A tyrosine at the very end of the chain bordered an otherwise largely helical site on the target, 2-amino-4-hydroxy-6-hydroxymethyldihydropteridine pyrophosphokinase, a folate biosynthesis enzyme from a gammaproteobacterium.

Target sequence: MRRYDRAMSHSTTQHALVALGSNLDDPATQLKRAILHLKLHSEGSFVCSSIYRTPPHAMPEGTPDFANAVVRLQTTQSGPELLSFLNSLEVFFGRPANHEKNVSRVLDLDLIALGGVISQTDKLTLPHPRAAVRDFVLQPIVEIWPNYRLPGFEASASELLARLGSSPLQYWDAPDY

Starting sequence of the 77-residue minibinder: QLSPEERRRRREEKERKRRQLRELGEELLALHDQAEMLFKKRGKEGGNSEAFREALKEIKIRSRLIISQFIKLAQQL

In silico complex, binder last:
Amino acid sequence: MRRYDRAMSHSTTQHALVALGSNLDDPATQLKRAILHLKLHSEGSFVCSSIYRTPPHAMPEGTPDFANAVVRLQTTQSGPELLSFLNSLEVFFGRPANHEKNVSRVLDLDLIALGGVISQTDKLTLPHPRAAVRDFVLQPIVEIWPNYRLPGFEASASELLARLGSSPLQYWDAPDY
Amino acid sequence: QLSPEERRRRREEKERKRRQLRELGEELLALHDQAEMLFKKRGKEGGNSEAFREALKEIKIRSRLIISQFIKLAQQL
Repeated sequence: MRRYDRAMSHSTTQHALVALGSNLDDPATQLKRAILHLKLHSEGSFVCSSIYRTPPHAMPEGTPDFANAVVRLQTTQSGPELLSFLNSLEVFFGRPANHEKNVSRVLDLDLIALGGVISQTDKLTLPHPRAAVRDFVLQPIVEIWPNYRLPGFEASASELLARLGSSPLQYWDAPDY
Repeated sequence: QLSPEERRRRREEKERKRRQLRELGEELLALHDQAEMLFKKRGKEGGNSEAFREALKEIKIRSRLIISQFIKLAQQL
């Protein structure tokens, strides 16, 4: 008989935070489609923020507003495995129907945090390097997990959001799920 | 570096894989529609019944299998 060490199989379930963004003609609907698949992918609990409207930052004139949300899901996947899944969803649901040539930023999925993992590899930085300074990430997190602390941060998401001094994001819609 | 026949074979292989990705995507969209209907029924018929839980479990299992195949195939392109 062989005694296989399951430690390498990621038996521990962790919470992951995923930020979603879209600025298509109907970006709230695009987020809702992606949110459903994130819910199906969760191995346990699933929580989704409201969908918020945010103005585009550092974008050409005439760029539509973004729809933004954050979800918390449970997974036994590693950071690279979860990131690979998110990238595939971006390709599948975010791709324009006509062709590849233009604003392929139909759907953005960012892995914000995975459990307490702190990582800075060529492939993956966790927590997401800009999460602590983005109101469109922090405000949705505060909605679903007010006292959450990004790994490596002493301040909570609520405190980080307050430090930005930003005006509250505009509510756009509720997730259907 | 490559013969014309080898370039043709590589293009045909990539085209087959892209076709397979589209087919997996269509199957995933169909599961999306099934899940959407399932959650709508939950609101009408008193959610969290045994039938609802079994249907959702089946959708989750199939969705994970399709997405796993999609990821593997997409990495080859």

One helical stretch of the target supplied Arg33, Leu36, His37, Lys39, Leu40 and His41, and another supplied Ser84, Phe85, Ser88, Leu89, Val91 and Phe92. Ser42 and the terminal Tyr177 lay in loops. All structures were computer models, and effects on binding were predicted from them, not measured. Each round mutated the best binder so far, called the template.

## Round 1: H32E and I71T

Together, H32E in helix 1 and I71T in helix 2 were predicted to improve binding greatly. The starting binder had no reliable placement on the target. Now Glu32 formed a salt bridge with target Arg33, hydrogen-bonded to His37 and lay against Leu36, while Thr71 hydrogen-bonded to target Ser88. Both offered polar partners to polar groups, though their contributions could not be separated. The pair entered the template.

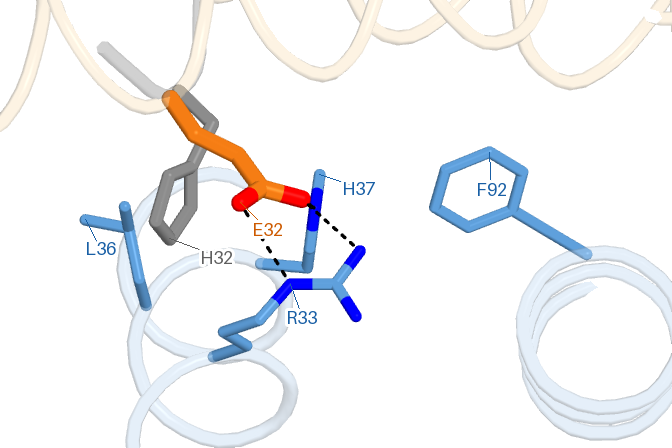
H32E near target Arg33, Leu36 and His37, with the old side chain gray, the new one orange and target residues blue. Throughout, dashed lines are the polar contacts of just the one model drawn; only those that persist from model to model count as bonds in the text.

## Round 2: L28H, L29A and F39M

The helix 1 mutations L28H, L29A and F39M were expected to hurt badly. His28 kept the leucine's contacts with target His37 and Phe92, but Ala29 no longer reached Phe92. Met39 retained target Lys39 and Tyr177 while losing Leu36 and Leu40. Reduced hydrophobic coverage may have been responsible, but no single mutation could be blamed. All were discarded.

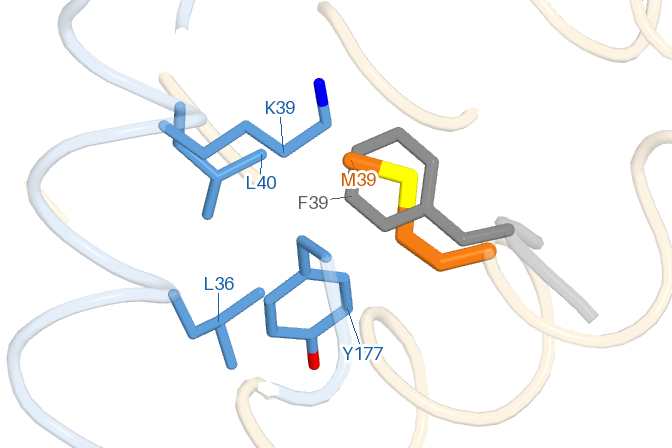
F39M with target Leu36, Lys39, Leu40 and Tyr177.

## Round 3: E32D

E32D was predicted to impair binding. Aspartate preserved the salt bridge to target Arg33 and the hydrogen bond to His37, but lost the packing against His37. Binder Thr71 also lost its hydrogen bond to target Ser88. A side chain shorter by one methylene may have reached its partners only by shifting the binder. Glu32 stayed.

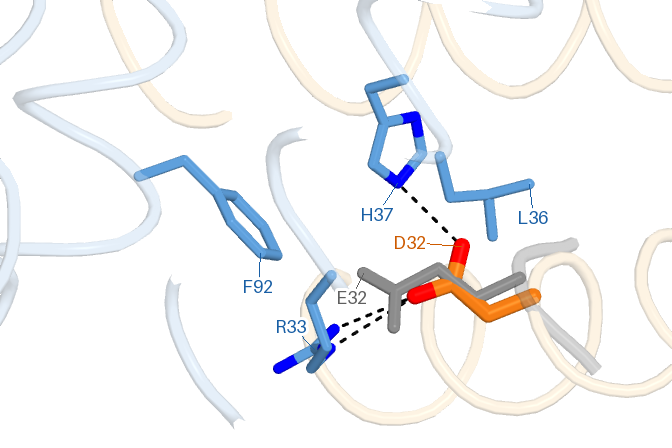
E32D beside target Arg33, Leu36 and His37.

## Round 4: I59W

For I59W, in helix 2, the prediction was a large impairment. Tryptophan touched target Leu40 just as isoleucine had, but binder Ala35 lost Leu40 and binder Ile67 lost target Phe85. The bulky indole probably disturbed the seating of both helices, and it was rejected.

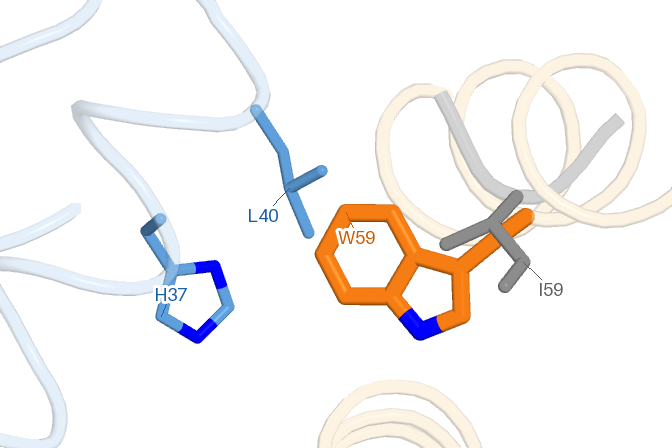
I59W near target His37 and Leu40.

## Round 5: K60W

K60W, at the next position, was expected to make little difference. Lysine had rested against target Leu40 and hydrogen-bonded to the backbone of Ser42. Tryptophan kept Leu40 and exchanged that bond for contact with His41, apparently an even trade. The template kept Lys60.

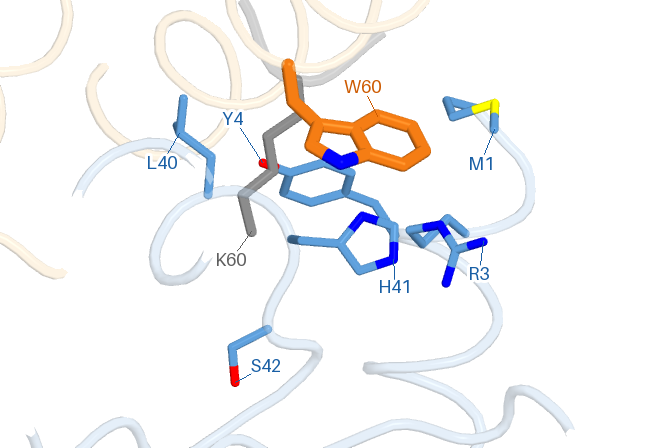
K60W with target Leu40, His41 and Ser42.

## Round 6: F39L

Predicted binding was essentially unchanged by F39L. The smaller leucine gave up target Leu36 and Leu40 but still met Lys39 and Tyr177, suggesting that a ring was not essential here. It was not adopted.

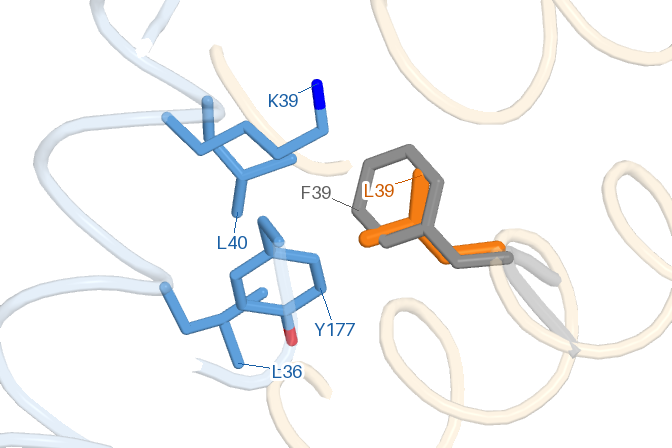
F39L among target Leu36, Lys39, Leu40 and Tyr177.

## Round 7: E32S and A35V

Combining E32S and A35V in helix 1 was predicted to impair binding severely, and the binder could no longer be placed reliably. Serine lacked the charge and reach with which glutamate had engaged target Arg33 and His37. Valine added branching where alanine had nestled against target Leu36 and Leu40. Either could have been the cause, and both were dropped.

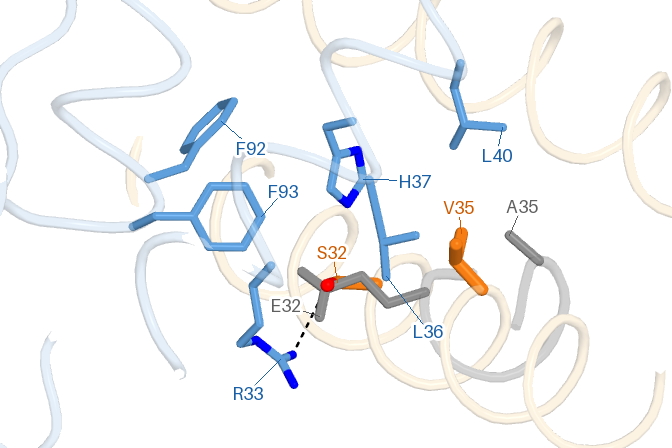
E32S and A35V near target Arg33, Leu36, His37 and Leu40.

## Round 8: F39Y

F39Y was expected to help. The ring remained against target Leu36, Lys39 and Tyr177, though it left Leu40. Elsewhere, binder Arg64 gained a salt bridge with target Glu43 and a hydrogen bond to the His41 backbone. The added hydroxyl showed no hydrogen bond of its own, so the benefit may have been indirect. Tyr39 joined the template.

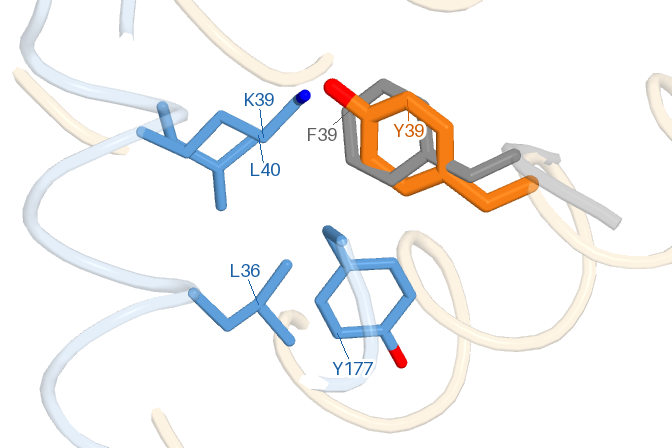
F39Y beside target Leu36, Lys39, Leu40 and Tyr177.

## Round 9: E32D with Tyr39 present

Repeated on the new template, E32D was predicted to impair binding sharply. Aspartate still hydrogen-bonded to target His37 and now touched Leu36, but lost the packing against His37 and, this time, the salt bridge to Arg33. Matching the charge seemed insufficient without glutamate's length. Glu32 was retained.

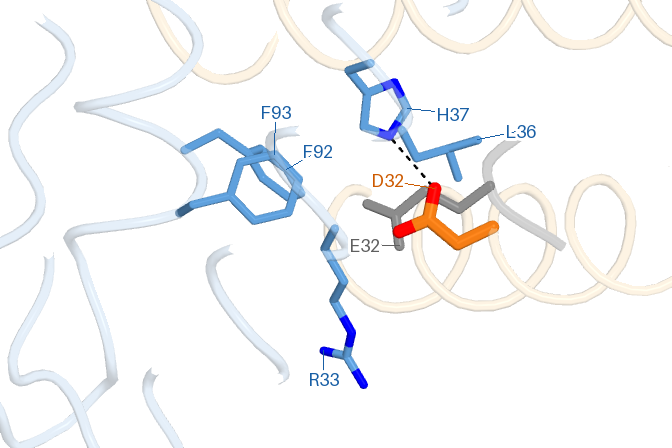
E32D with target Arg33, Leu36 and His37.

## Round 10: A74V

A74V, near the end of helix 2, was predicted to improve binding. Alanine had made no persistent contact, whereas valine reached target Val91, and binder Thr71 gained contact with target Ser84. The extra methyl groups probably filled a small hydrophobic gap. Val74 was carried forward.

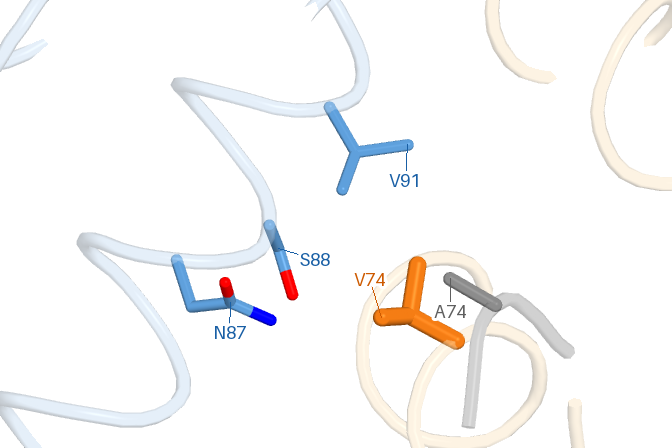
A74V near target Asn87, Ser88 and Val91.

## Round 11: L29R, E36D and S63Y

As a set, L29R and E36D in helix 1 and S63Y in helix 2 were expected to help. Serine had only grazed target Leu40, but Tyr63 spread across His37, Leu40 and His41 and hydrogen-bonded to His37. Asp36 turned glutamate's glancing contact with target Tyr177 into a hydrogen bond.

Arg29 looked less favorable, giving up target Phe92 and bringing positive charge near Arg33. Binder Arg64 also lost its bonds to target His41 and Glu43. This round alone could not assign credit, and all three mutations entered the template.

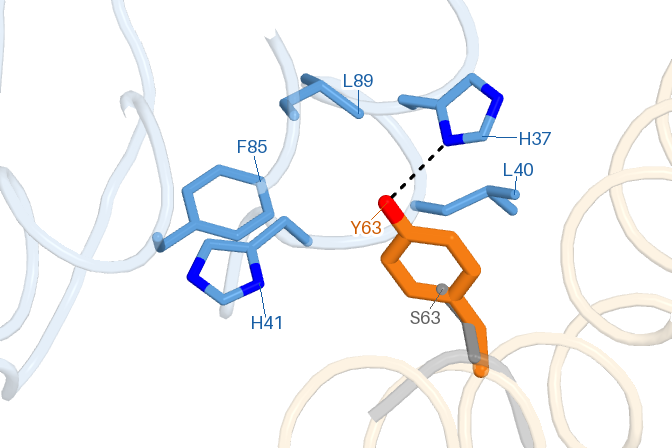
S63Y with target His37, Leu40, His41 and Phe85.

## Round 12: Y39R and I59A

Y39R with I59A was expected neither to help nor to hurt appreciably. Arg39 kept target Leu36 and Tyr177, lost Lys39 and formed a salt bridge with Asp176. Ala59 withdrew almost entirely from target Leu40. A gain may have offset a loss, or both may have mattered little. Neither was kept.

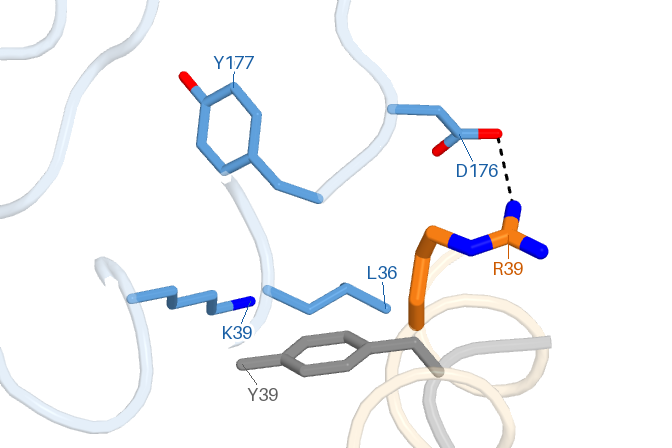
Y39R near target Leu36, Lys39, Asp176 and Tyr177.

## Round 13: K60L

K60L left predicted binding about where it was. Leucine maintained contact with target Leu40 but could not hydrogen-bond to the Ser42 backbone. As with tryptophan, that bond appeared dispensable. The template was unchanged.

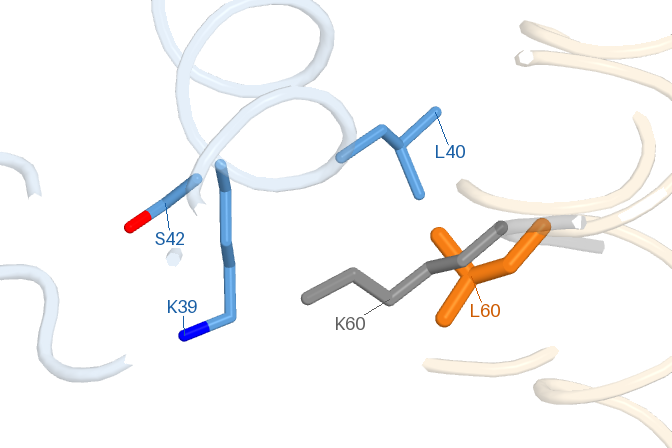
K60L beside target Lys39, Leu40 and Ser42.

## Round 14: Y63V

Y63V was predicted to impair binding. Valine merely brushed target His37 and Leu40, losing His41 and the hydrogen bond to His37. This single mutation suggested that the tyrosine's broad ring, its hydroxyl or both had contributed in round 11. Tyr63 stayed.

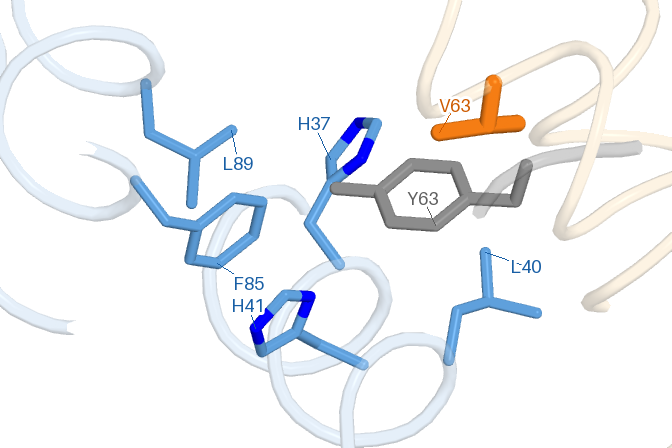
Y63V with target His37, Leu40 and His41.

## Round 15: D36S

No appreciable effect was predicted for D36S. The shorter, neutral serine lost the hydrogen bond to target Tyr177 and only skimmed that residue and Leu36, implying that the bond was worth little. Asp36 remained.

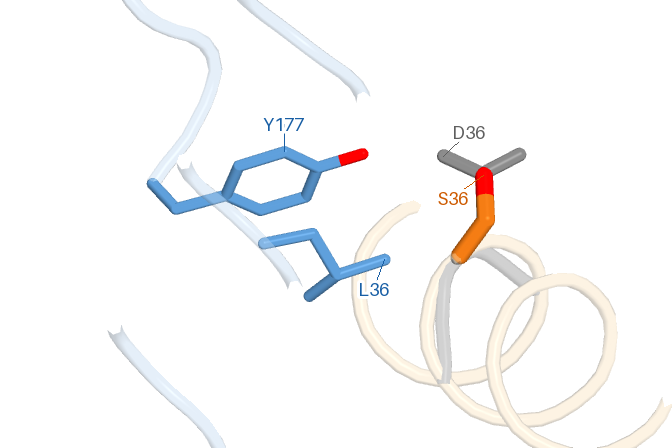
D36S near target Leu36 and Tyr177.

## Round 16: D36R

Reversing the charge with D36R was also expected to be roughly neutral. Arginine likewise lost the hydrogen bond and made only fleeting contact with target Leu36 and Tyr177. Binder position 36 seemed indifferent to size and charge, and the template stood.

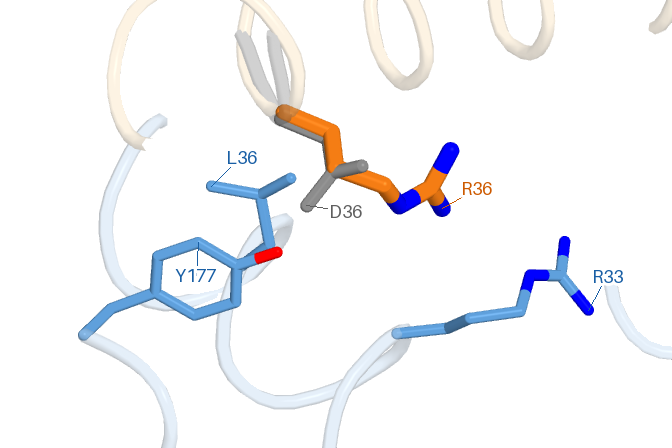
D36R with target Arg33, Leu36 and Tyr177.

## Round 17: A30V and T71V

A30V in helix 1 and T71V in helix 2 together had little predicted effect. Binder position 30 stayed clear of the target with either residue. Val71, similar in shape to threonine, kept contact with target Ser84 and Ser88 without the hydrogen bond to Ser88. Fit may therefore have mattered more than the hydroxyl. Neither mutation was adopted.

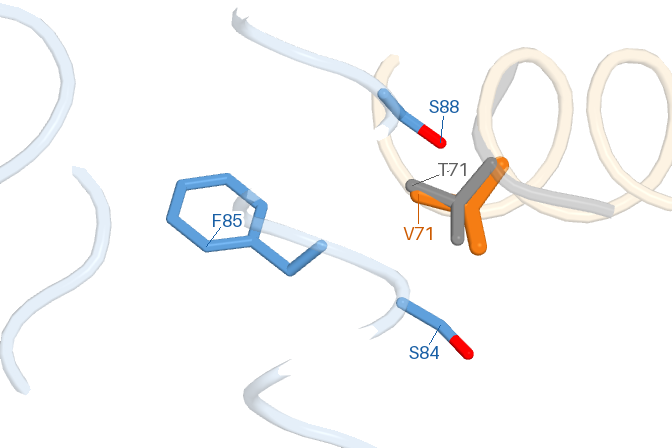
T71V beside target Ser84, Phe85 and Ser88.

## The resulting binder

The best design was the template from round 11, carrying L29R, H32E, E36D, F39Y, S63Y, I71T and A74V. Its interface was modelled with confidence, and it was predicted to bind far better than the starting binder.

Final sequence: QLSPEERRRRREEKERKRRQLRELGEELRALEDQADMLYKKRGKEGGNSEAFREALKEIKIRYRLIISQFTKLVQQL

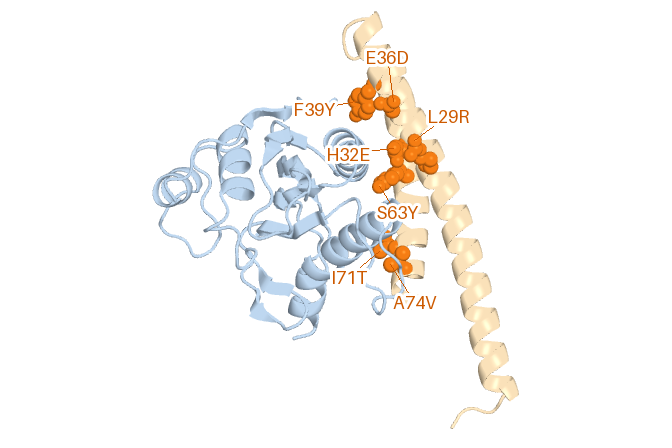
The whole final complex, with the target pale blue, the binder pale orange and side chains that differ from the start shown as orange spheres.

## What the target wants from a binder

The predictions favored glutamate at binder position 32, long enough to engage both target Arg33 and His37, and tyrosine at 63 to cover target His37, Leu40 and His41. They also favored tyrosine at binder position 39, beside target Leu36, Lys39 and Tyr177, although that position showed some tolerance.

Along the target's other helical stretch, valine at binder position 74 was preferred to alanine against Val91, and either threonine or valine at 71 suited Ser84 and Ser88. Binder Ile67 and Phe70, never varied, covered target Phe85 and Phe92 respectively. Binder positions 36 and 60 accepted varied side chains, and their hydrogen bonds appeared optional.

The changes to avoid, by these predictions, were shortening binder Glu32, shrinking Tyr63 and placing tryptophan at 59. Altering Leu28 or enlarging Ala35 also called for caution, although each was tested only alongside other mutations.